# A nanobody against the helical face of RidA

A phenylalanine on a surface helix marks this site on the enamine deaminase RidA from Alphaproteobacteria. Leucine, valine and alanine side chains lie nearby, bordered by charged residues and loops.

Target sequence: MPLSRGVAAGGFIFVSGQLGFGPDGELVEGGVSVQTQKTLLNIEAILQQAGATLDDVVKVTGWLASETDFPLFNEVYGAFFKFSPPARSMVVSKLLIPGALVELEAVAVCKT

Starting nanobody: EVQLVESGGGLVQAGGSLRLSCVASGIIISTYQLAWYRQPPGNERDWVATIYRDIILYADSVKGRFTVSRDNAKNTLYLQMNSLEPEDTATYYCWDLTSTIWGQGTLVTVSS

Structure prediction before any mutation:
């Protein structure tokens, strides 16, 4: 199966922007806190197909629908990246999926 | 097949305590991302808490009052609710973030 959600190149794994989609293809309930949790778990699932985990992530780029969500987003994010967090860029932007509050993309190093 | 069965709800006075149980089958709770949600009468479901490996997150409205724990030998998730307030009145559900099915839940009523 082609991994349109992730591409390995040059010693890195590039993970496409992920949203807080559950297995039914719907955004999970619980606002930005739960959407952030599921977004990070969706990224990890993609990385695991390439033998990596969130611990291998070196760069995160993120988009929030509202600046007022940043404190709740950041609390959840910090729980997943407690030690040696990746480089990060975050901005506010309109997201393409209705109801989406957060979108994250990631770059990880490949394990040798 | 995954099944999650909640119990332990009841009527309690404000300031009281109650412990909810969620017995799981078809998954091993120590490896799954599990959450407690609640649905107050006539309102949408609200996220309460999540447990995933060593990560435990709480909604602001319950921090310091509610504690999530698990007993891996019994494959059971717990929600210890202390200092209960009338606004905690709701049907409480445990839910894995990979499922599309909600159980019947367990009703907690907090009287003033």
């Amino acid at each position: 199966m082609p991994l349109s959600r992730g591409v390995a190149a040059g010693g890195f794994i590039f993970v496409s922007g992920q949203l807080g989609f559950g297995p039914d293809g719907e955004l999970v309930e619980g606002g930005v806190s739960v959407q952030t949790q599921k977004t990070l778990l969706n990224i990890e699932a993609i990385l695991q197909q390439a033998g990596a985990t969130l611990d291998d992530v070196v760069k995160v780029t993120g988009w929030l629908a509202s600046e007022t969500d940043f404190p709740l987003f950041n609390e959840v994010y910090g729980a997943f990246f407690k030690f040696s967090p990746p480089a990060r860029s975050m901005v506010v932007s309109k997201l393409l999926i209705p109801g989406a509050l957060v979108e994250l993309e990631a770059v990880a190093v490949c394990k040798t | 097949e995954v099944q999650l069965v909640e119990s332990g709800g009841g009527l309690v006075q404000a300031g009281g305590s109650l412990r909810l149980s969620c017995v799981a089958s078809g998954i091993i709770i120590s490896t799954y991302q599990l959450a407690w949600y609640r649905q107050p009468p006539g309102n949408e479901r609200d996220w309460v808490a999540t447990i995933y490996r060593d990560i435990i997150l709480y909604a602001d409205s319950v921090k310091g009052r509610f504690t999530v724990s698990r007993d891996n030998a019994k494959n059971t998730l717990y929600l210890q609710m202390n200092s209960l307030e009338p606004e905690d009145t709701a049907t409480y559900y445990c839910w894995d973030l990979t499922s599309t099915i909600w159980g019947q839940g367990t009703l907690v009523t907090v009287s003033s």

Structure-based predictions stand behind every contact and binding effect described here; nothing was measured. Numbering runs sequentially along each chain, without an antibody scheme. Mutations were always in the binder, and each variant was built on and compared with the incumbent, the best design up to that point.

## The CDR3 edge

The first variant combined L97M, T98N and T100G. Binder L97 had grazed target P23, V34, Q37 and K38, T98 had brushed P23 and K38, and T100 had rested on D24. It was predicted to bind more tightly and became the incumbent. M97 made a backbone hydrogen bond to target K38, binder Q33 also bonded to K38, and W95 packed against target V28. The D24 contact disappeared, as did binder Y52's contact with target F80. The loop may have seated better, though no single mutation could be credited.

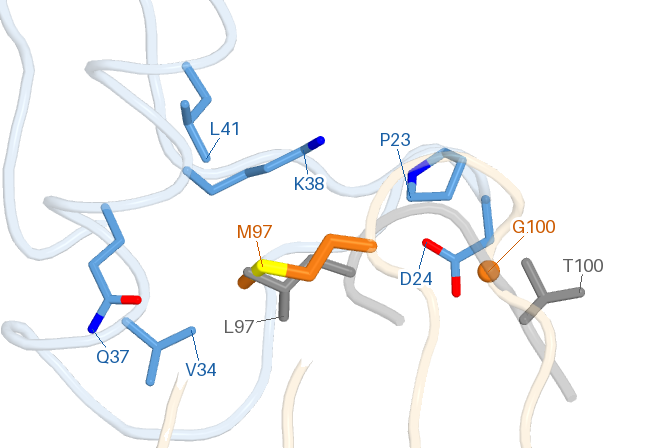
L97M and T100G near target P23, D24 and K38, with old side chains gray, new ones orange and target residues blue. Dashes in these pictures mark polar contacts in a single prediction; the discussion ignores those that don't recur across predictions.

## CDR2 and the target helices

Y52W, I55V and L57G altered CDR2 together. Y52 had touched target L41 and hydrogen-bonded to E44, I55 had covered A79 and F80, and L57 had lain against Q37, V76 and A79. The calculation strongly disfavored the variant and found no reliable pose. Enlarging one side chain while trimming the others plausibly spoiled the fit.

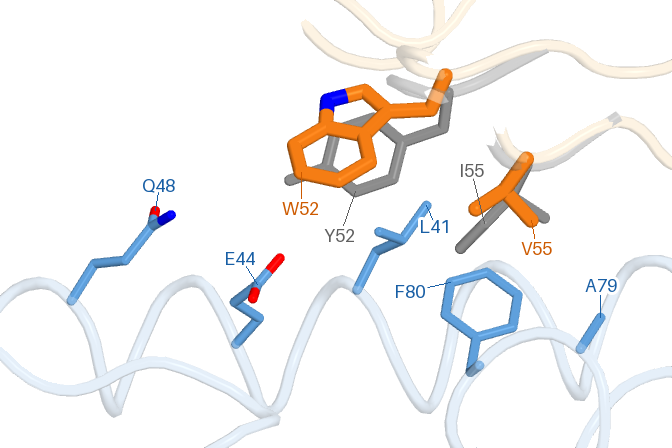
Y52W and I55V laid onto the earlier pose, near target L41, E44, A79 and F80.

Q33R, I55R and L57K replaced the CDR1 glutamine that met target K38 and L41 and the aliphatic pair over V76, A79 and F80. Predicted binding was far weaker, with no trustworthy placement. Positive charges probably suited this largely nonpolar surface poorly.

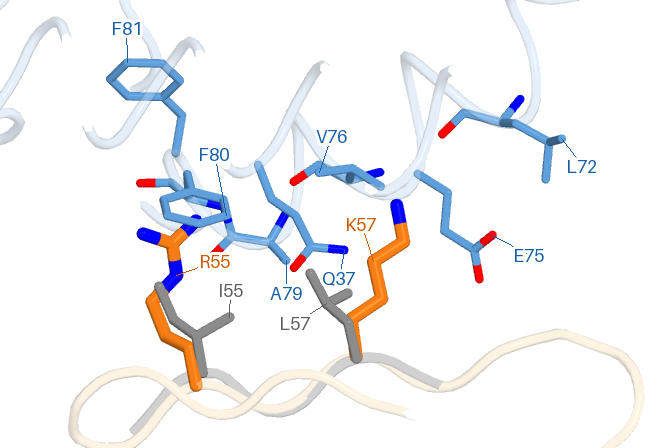
L57K and I55R laid onto the earlier pose, near target V76, A79 and F80.

I55S and L57M changed the same pair, alongside N98M at a residue that only skimmed target P23. The modelled interaction got weaker. S55 hydrogen-bonded to target K82 and the A79 backbone but left F80, which M57 now reached, and binder Q33 lost its bond to K38. The new polar contacts apparently did not repay the rearrangement.

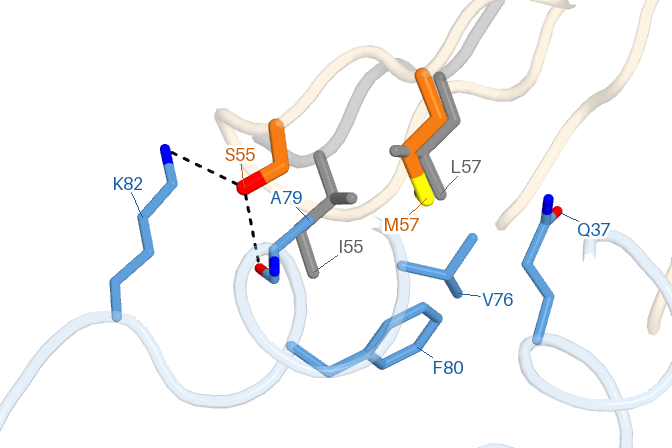
L57M and I55S beside target V76, A79, F80 and K82.

## The P23 loop and the neighboring helices

N98F and S99T changed CDR3 residues that lay only lightly against target P23. The pair was predicted to destabilize the complex severely. Both new side chains stayed peripheral, while binder R53 lost its salt bridge to target E44 and Y52 regained F80. These shifts did not explain so large a penalty.

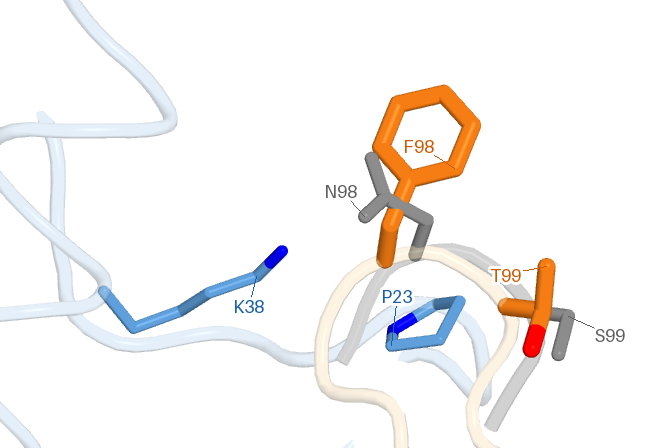
N98F and S99T near target P23 and K38.

N98L and S99M revisited those positions, with I55M over target A79 and F80. The calculation disfavored this combination. M55 kept the isoleucine's contacts, but binder Q33 and R53 lost their links to target K38 and E44. The added hydrophobic bulk in CDR3 seemed to find nothing to pack against.

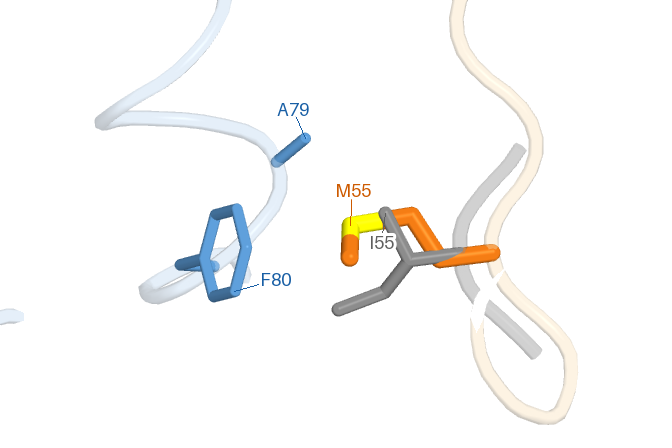
I55M against target A79 and F80.

T50V and Y52W replaced CDR2 residues hydrogen-bonded to target Q37 and E44, respectively. The modelled interaction became much weaker. V50 touched target V34 and W52 covered L41 and F80, but both bonds vanished, along with the salt bridges from binder R45 and R53 to target E29 and E44. Extra nonpolar surface was probably a poor substitute for well-placed hydroxyls.

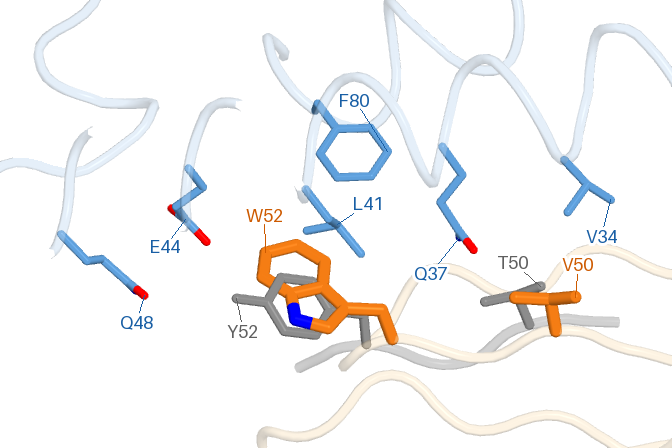
Y52W and T50V near target Q37, L41, E44 and F80.

R53K changed the residue paired with target E44, and I56L one with no persistent target contact. This variant was predicted to stabilize the complex, and both mutations were carried forward. K53 kept the salt bridge, binder Y52 regained target F80, M97 packed on K38, and Q33 switched its hydrogen bond from K38 to Q37. These conservative changes may have let neighboring residues settle more closely.

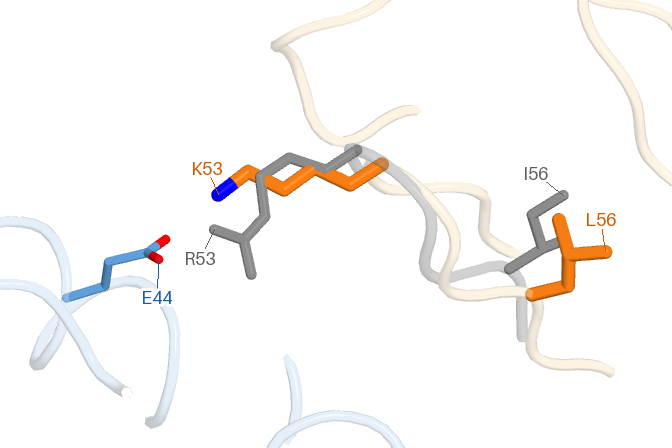
R53K and I56L, with target E44.

## Around L41 and E44

Y52S removed the ring that spanned target L41 and F80 and bonded to E44, while S99T altered a glancing contact with P23. Weaker binding was predicted. S52 scarcely reached L41, and binder Q33 lost its bond to target Q37. Serine retained a hydroxyl but was presumably too short to deliver it.

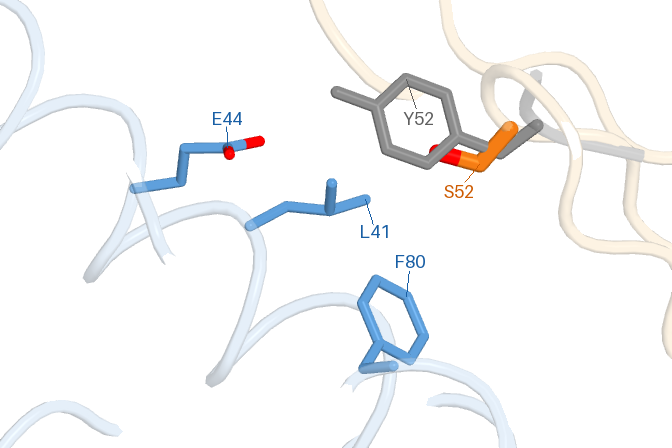
Y52S near target L41, E44 and F80.

In CDR1, T31E changed a residue without a steady partner, and Q33A shortened one that bonded to target Q37 and touched L41. The calculation favored the pair, making it the new incumbent. A33 still touched L41, and E31 made no lasting contact. Binder Y52 added packing on target E44, and D54 gained a backbone hydrogen bond to K82. A smaller residue 33 may have allowed CDR2 closer, although its effect was not separated from that of E31.

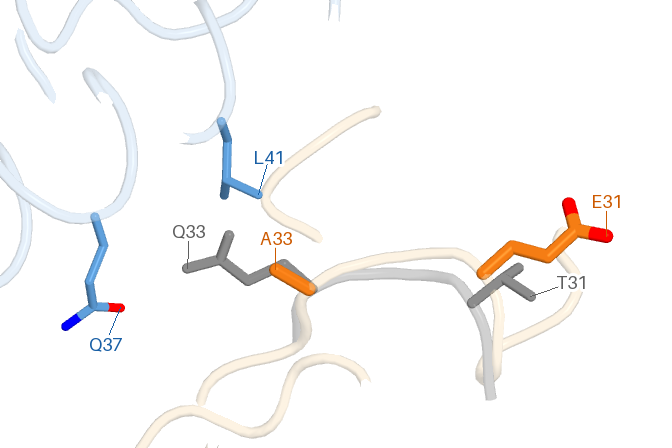
Q33A and T31E, with target Q37 and L41.

## The V76 patch and K38

L57P replaced the leucine on target Q37, V76 and A79, and G100T restored the original residue near P23. Binding was predicted to be far weaker. T100 recovered target D24, but P57 left V76 and only grazed the others. Binder Y52 lost packing on E44 and F80, and the salt bridge from D54 to target K82 broke. Proline probably both emptied the patch and distorted CDR2.

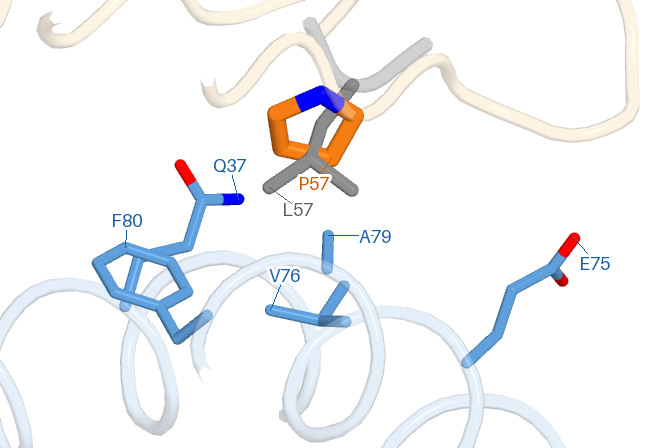
L57P beside target Q37, V76 and A79.

Y52H changed the tyrosine on target L41, E44 and F80, while M97E changed the methionine on K38 and L41. The modelled interaction weakened. E97 formed a salt bridge with K38 but lost the backbone bond, H52 kept the E44 hydrogen bond without reaching F80, and binder D54 lost its salt bridge. An exposed ion pair may have been worth less than what was given up.

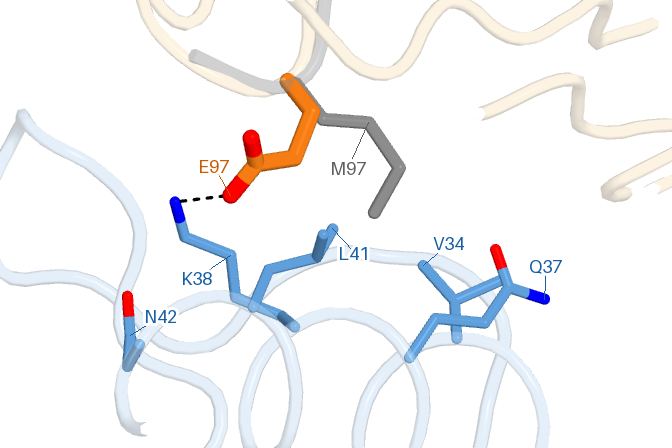
M97E near target K38 and L41.

L57D put a charge where leucine had packed on target Q37, V76 and A79, accompanied by S99N near P23. The calculation heavily disfavored the variant and produced no dependable pose. A carboxylate would likely be costly to bury here, especially near target E75.

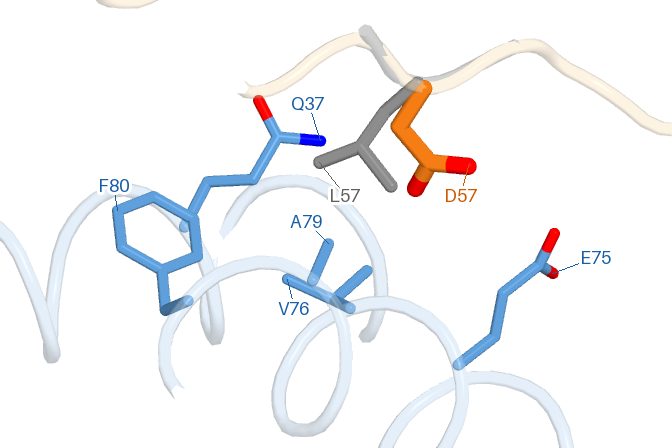
L57D laid onto the earlier pose, near target E75, V76 and A79.

A33D and L57Q made polar substitutions at the alanine on target L41 and that same leucine. A large loss of affinity was predicted. D33 stayed against L41 and Q57 against Q37 and V76, but Q57 missed A79, and binder D54 lost its hold on target K82. Polar groups on these nonpolar surfaces probably paid an unrecovered cost for shedding water.

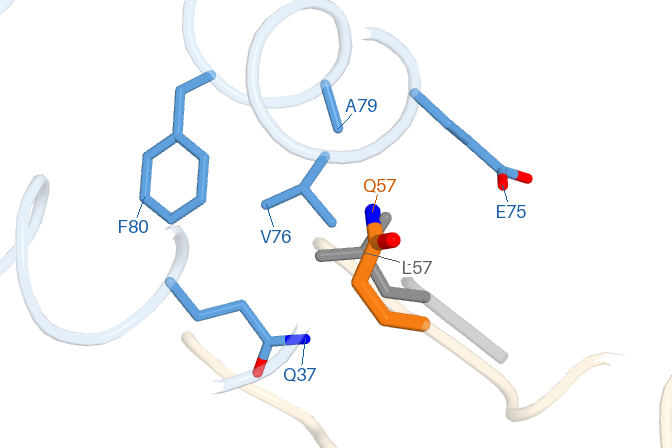
L57Q beside target Q37, V76 and A79.

## F80, K82 and the rim

I55T altered the contact with target A79 and F80, and N98L a light touch on P23 and K38. The pair was predicted to destabilize the complex. Like serine earlier, T55 bonded to the A79 backbone but abandoned F80, and the salt bridges from binder K53 and D54 disappeared. Covering F80 again appeared more useful than that hydrogen bond.

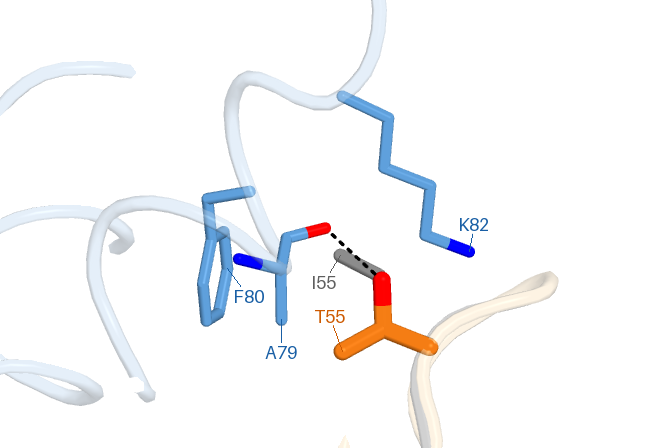
I55T near target A79, F80 and K82.

A33H enlarged the residue on target L41, while D54A removed the aspartate bound to K82. The variant was predicted to bind more weakly. H33 hydrogen-bonded to target Q37, but A54 had no steady partner and binder Y52 lost packing on E44. Either crowding at 33 or the loss of K82 could have contributed.

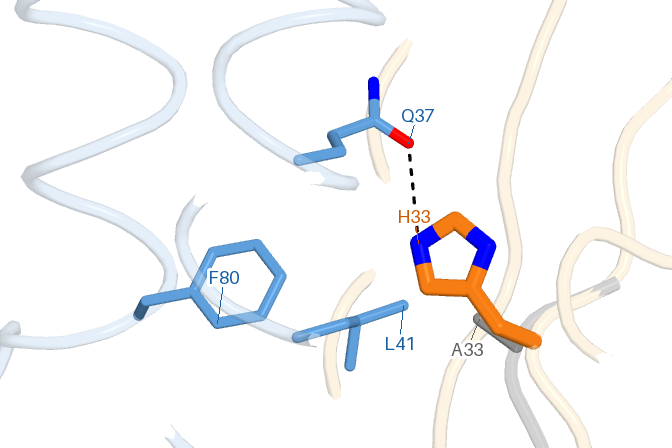
A33H near target Q37, L41 and F80.

I55V trimmed the side chain on target A79 and F80, and G100R extended the glycine beside P23. This combination was disfavored by the calculation. V55 kept both contacts and R100 packed on P23, while target K38 gained a hydrogen bond from binder N98 and lost packing from M97. The contacts gave no clear cause.

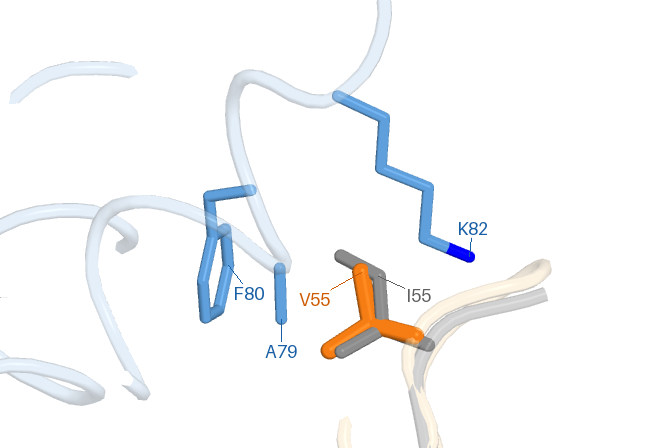
I55V beside target A79, F80 and K82.

I29V and Y32H changed CDR1 residues with no sustained target contact. Predicted binding was essentially unchanged, and the incumbent stayed. Neither replacement engaged the target, which probably explained the tolerance.

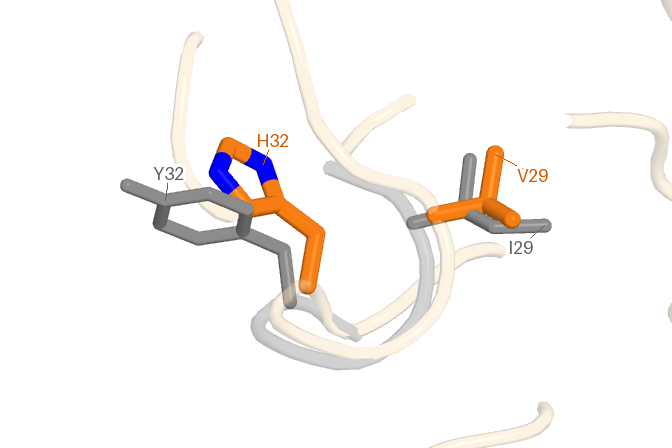
I29V and Y32H, with no target residue close enough to draw.

D54W replaced the partner of target K82, and W95V the tryptophan on target V28. The modelled interaction remained about as strong, and neither mutation was kept. W54 merely brushed target A79, V95 made no steady contact, and binder M97 lost packing on K38. The K82 and V28 contacts thus looked dispensable, unless opposing effects cancelled.

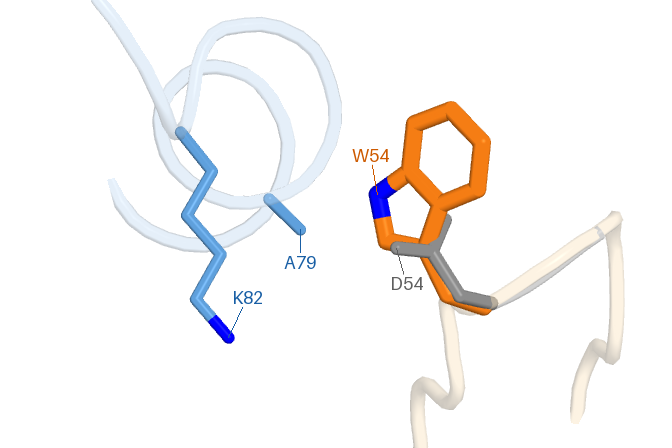
D54W near target A79 and K82.

## What the site asks of a binder

The best design carried T31E, Q33A, R53K, I56L, L97M, T98N and T100G. It had a confidently modelled interface and was predicted to bind far more tightly than the start.

Final nanobody: EVQLVESGGGLVQAGGSLRLSCVASGIIISEYALAWYRQPPGNERDWVATIYKDILLYADSVKGRFTVSRDNAKNTLYLQMNSLEPEDTATYYCWDMNSGIWGQGTLVTVSS

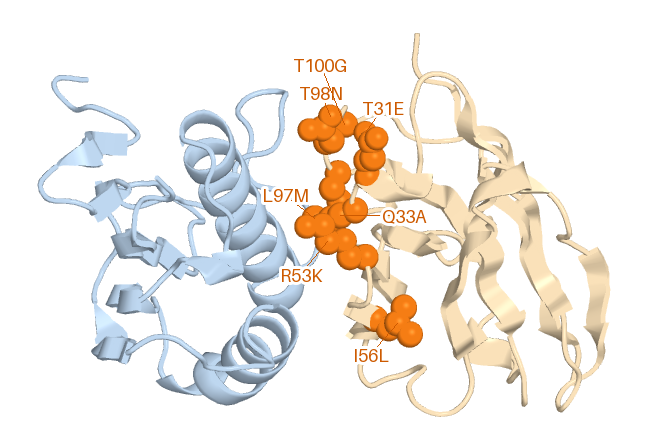
The final complex, with the target pale blue, the binder pale orange and side chains that differ from the start as orange spheres.

The predictions favored an interface centered on CDR2, though every variant combined mutations, so single-position preferences remain inferences. Binder Y52 spanned target L41 and F80 while bonding to E44, and aliphatic I55 and L57 covered V76, A79 and F80. Around them, the favored design had a hydroxyl at 50 for target Q37, a positive charge at 53 for E44, a small residue at 33 against L41, and methionine at 97 along K38. Framework Y37 and R45 met target E29, W47 covered S33 and V34, and K63 paired with E75, but none was tested by mutation.

The calculations argued against charged, polar, glycine or proline residues at binder position 57, polar residues at 55, replacing Y52, and hydrophobic bulk at 98. Above all, they disfavored giving up packing on the helices for an extra hydrogen bond or exposed salt bridge.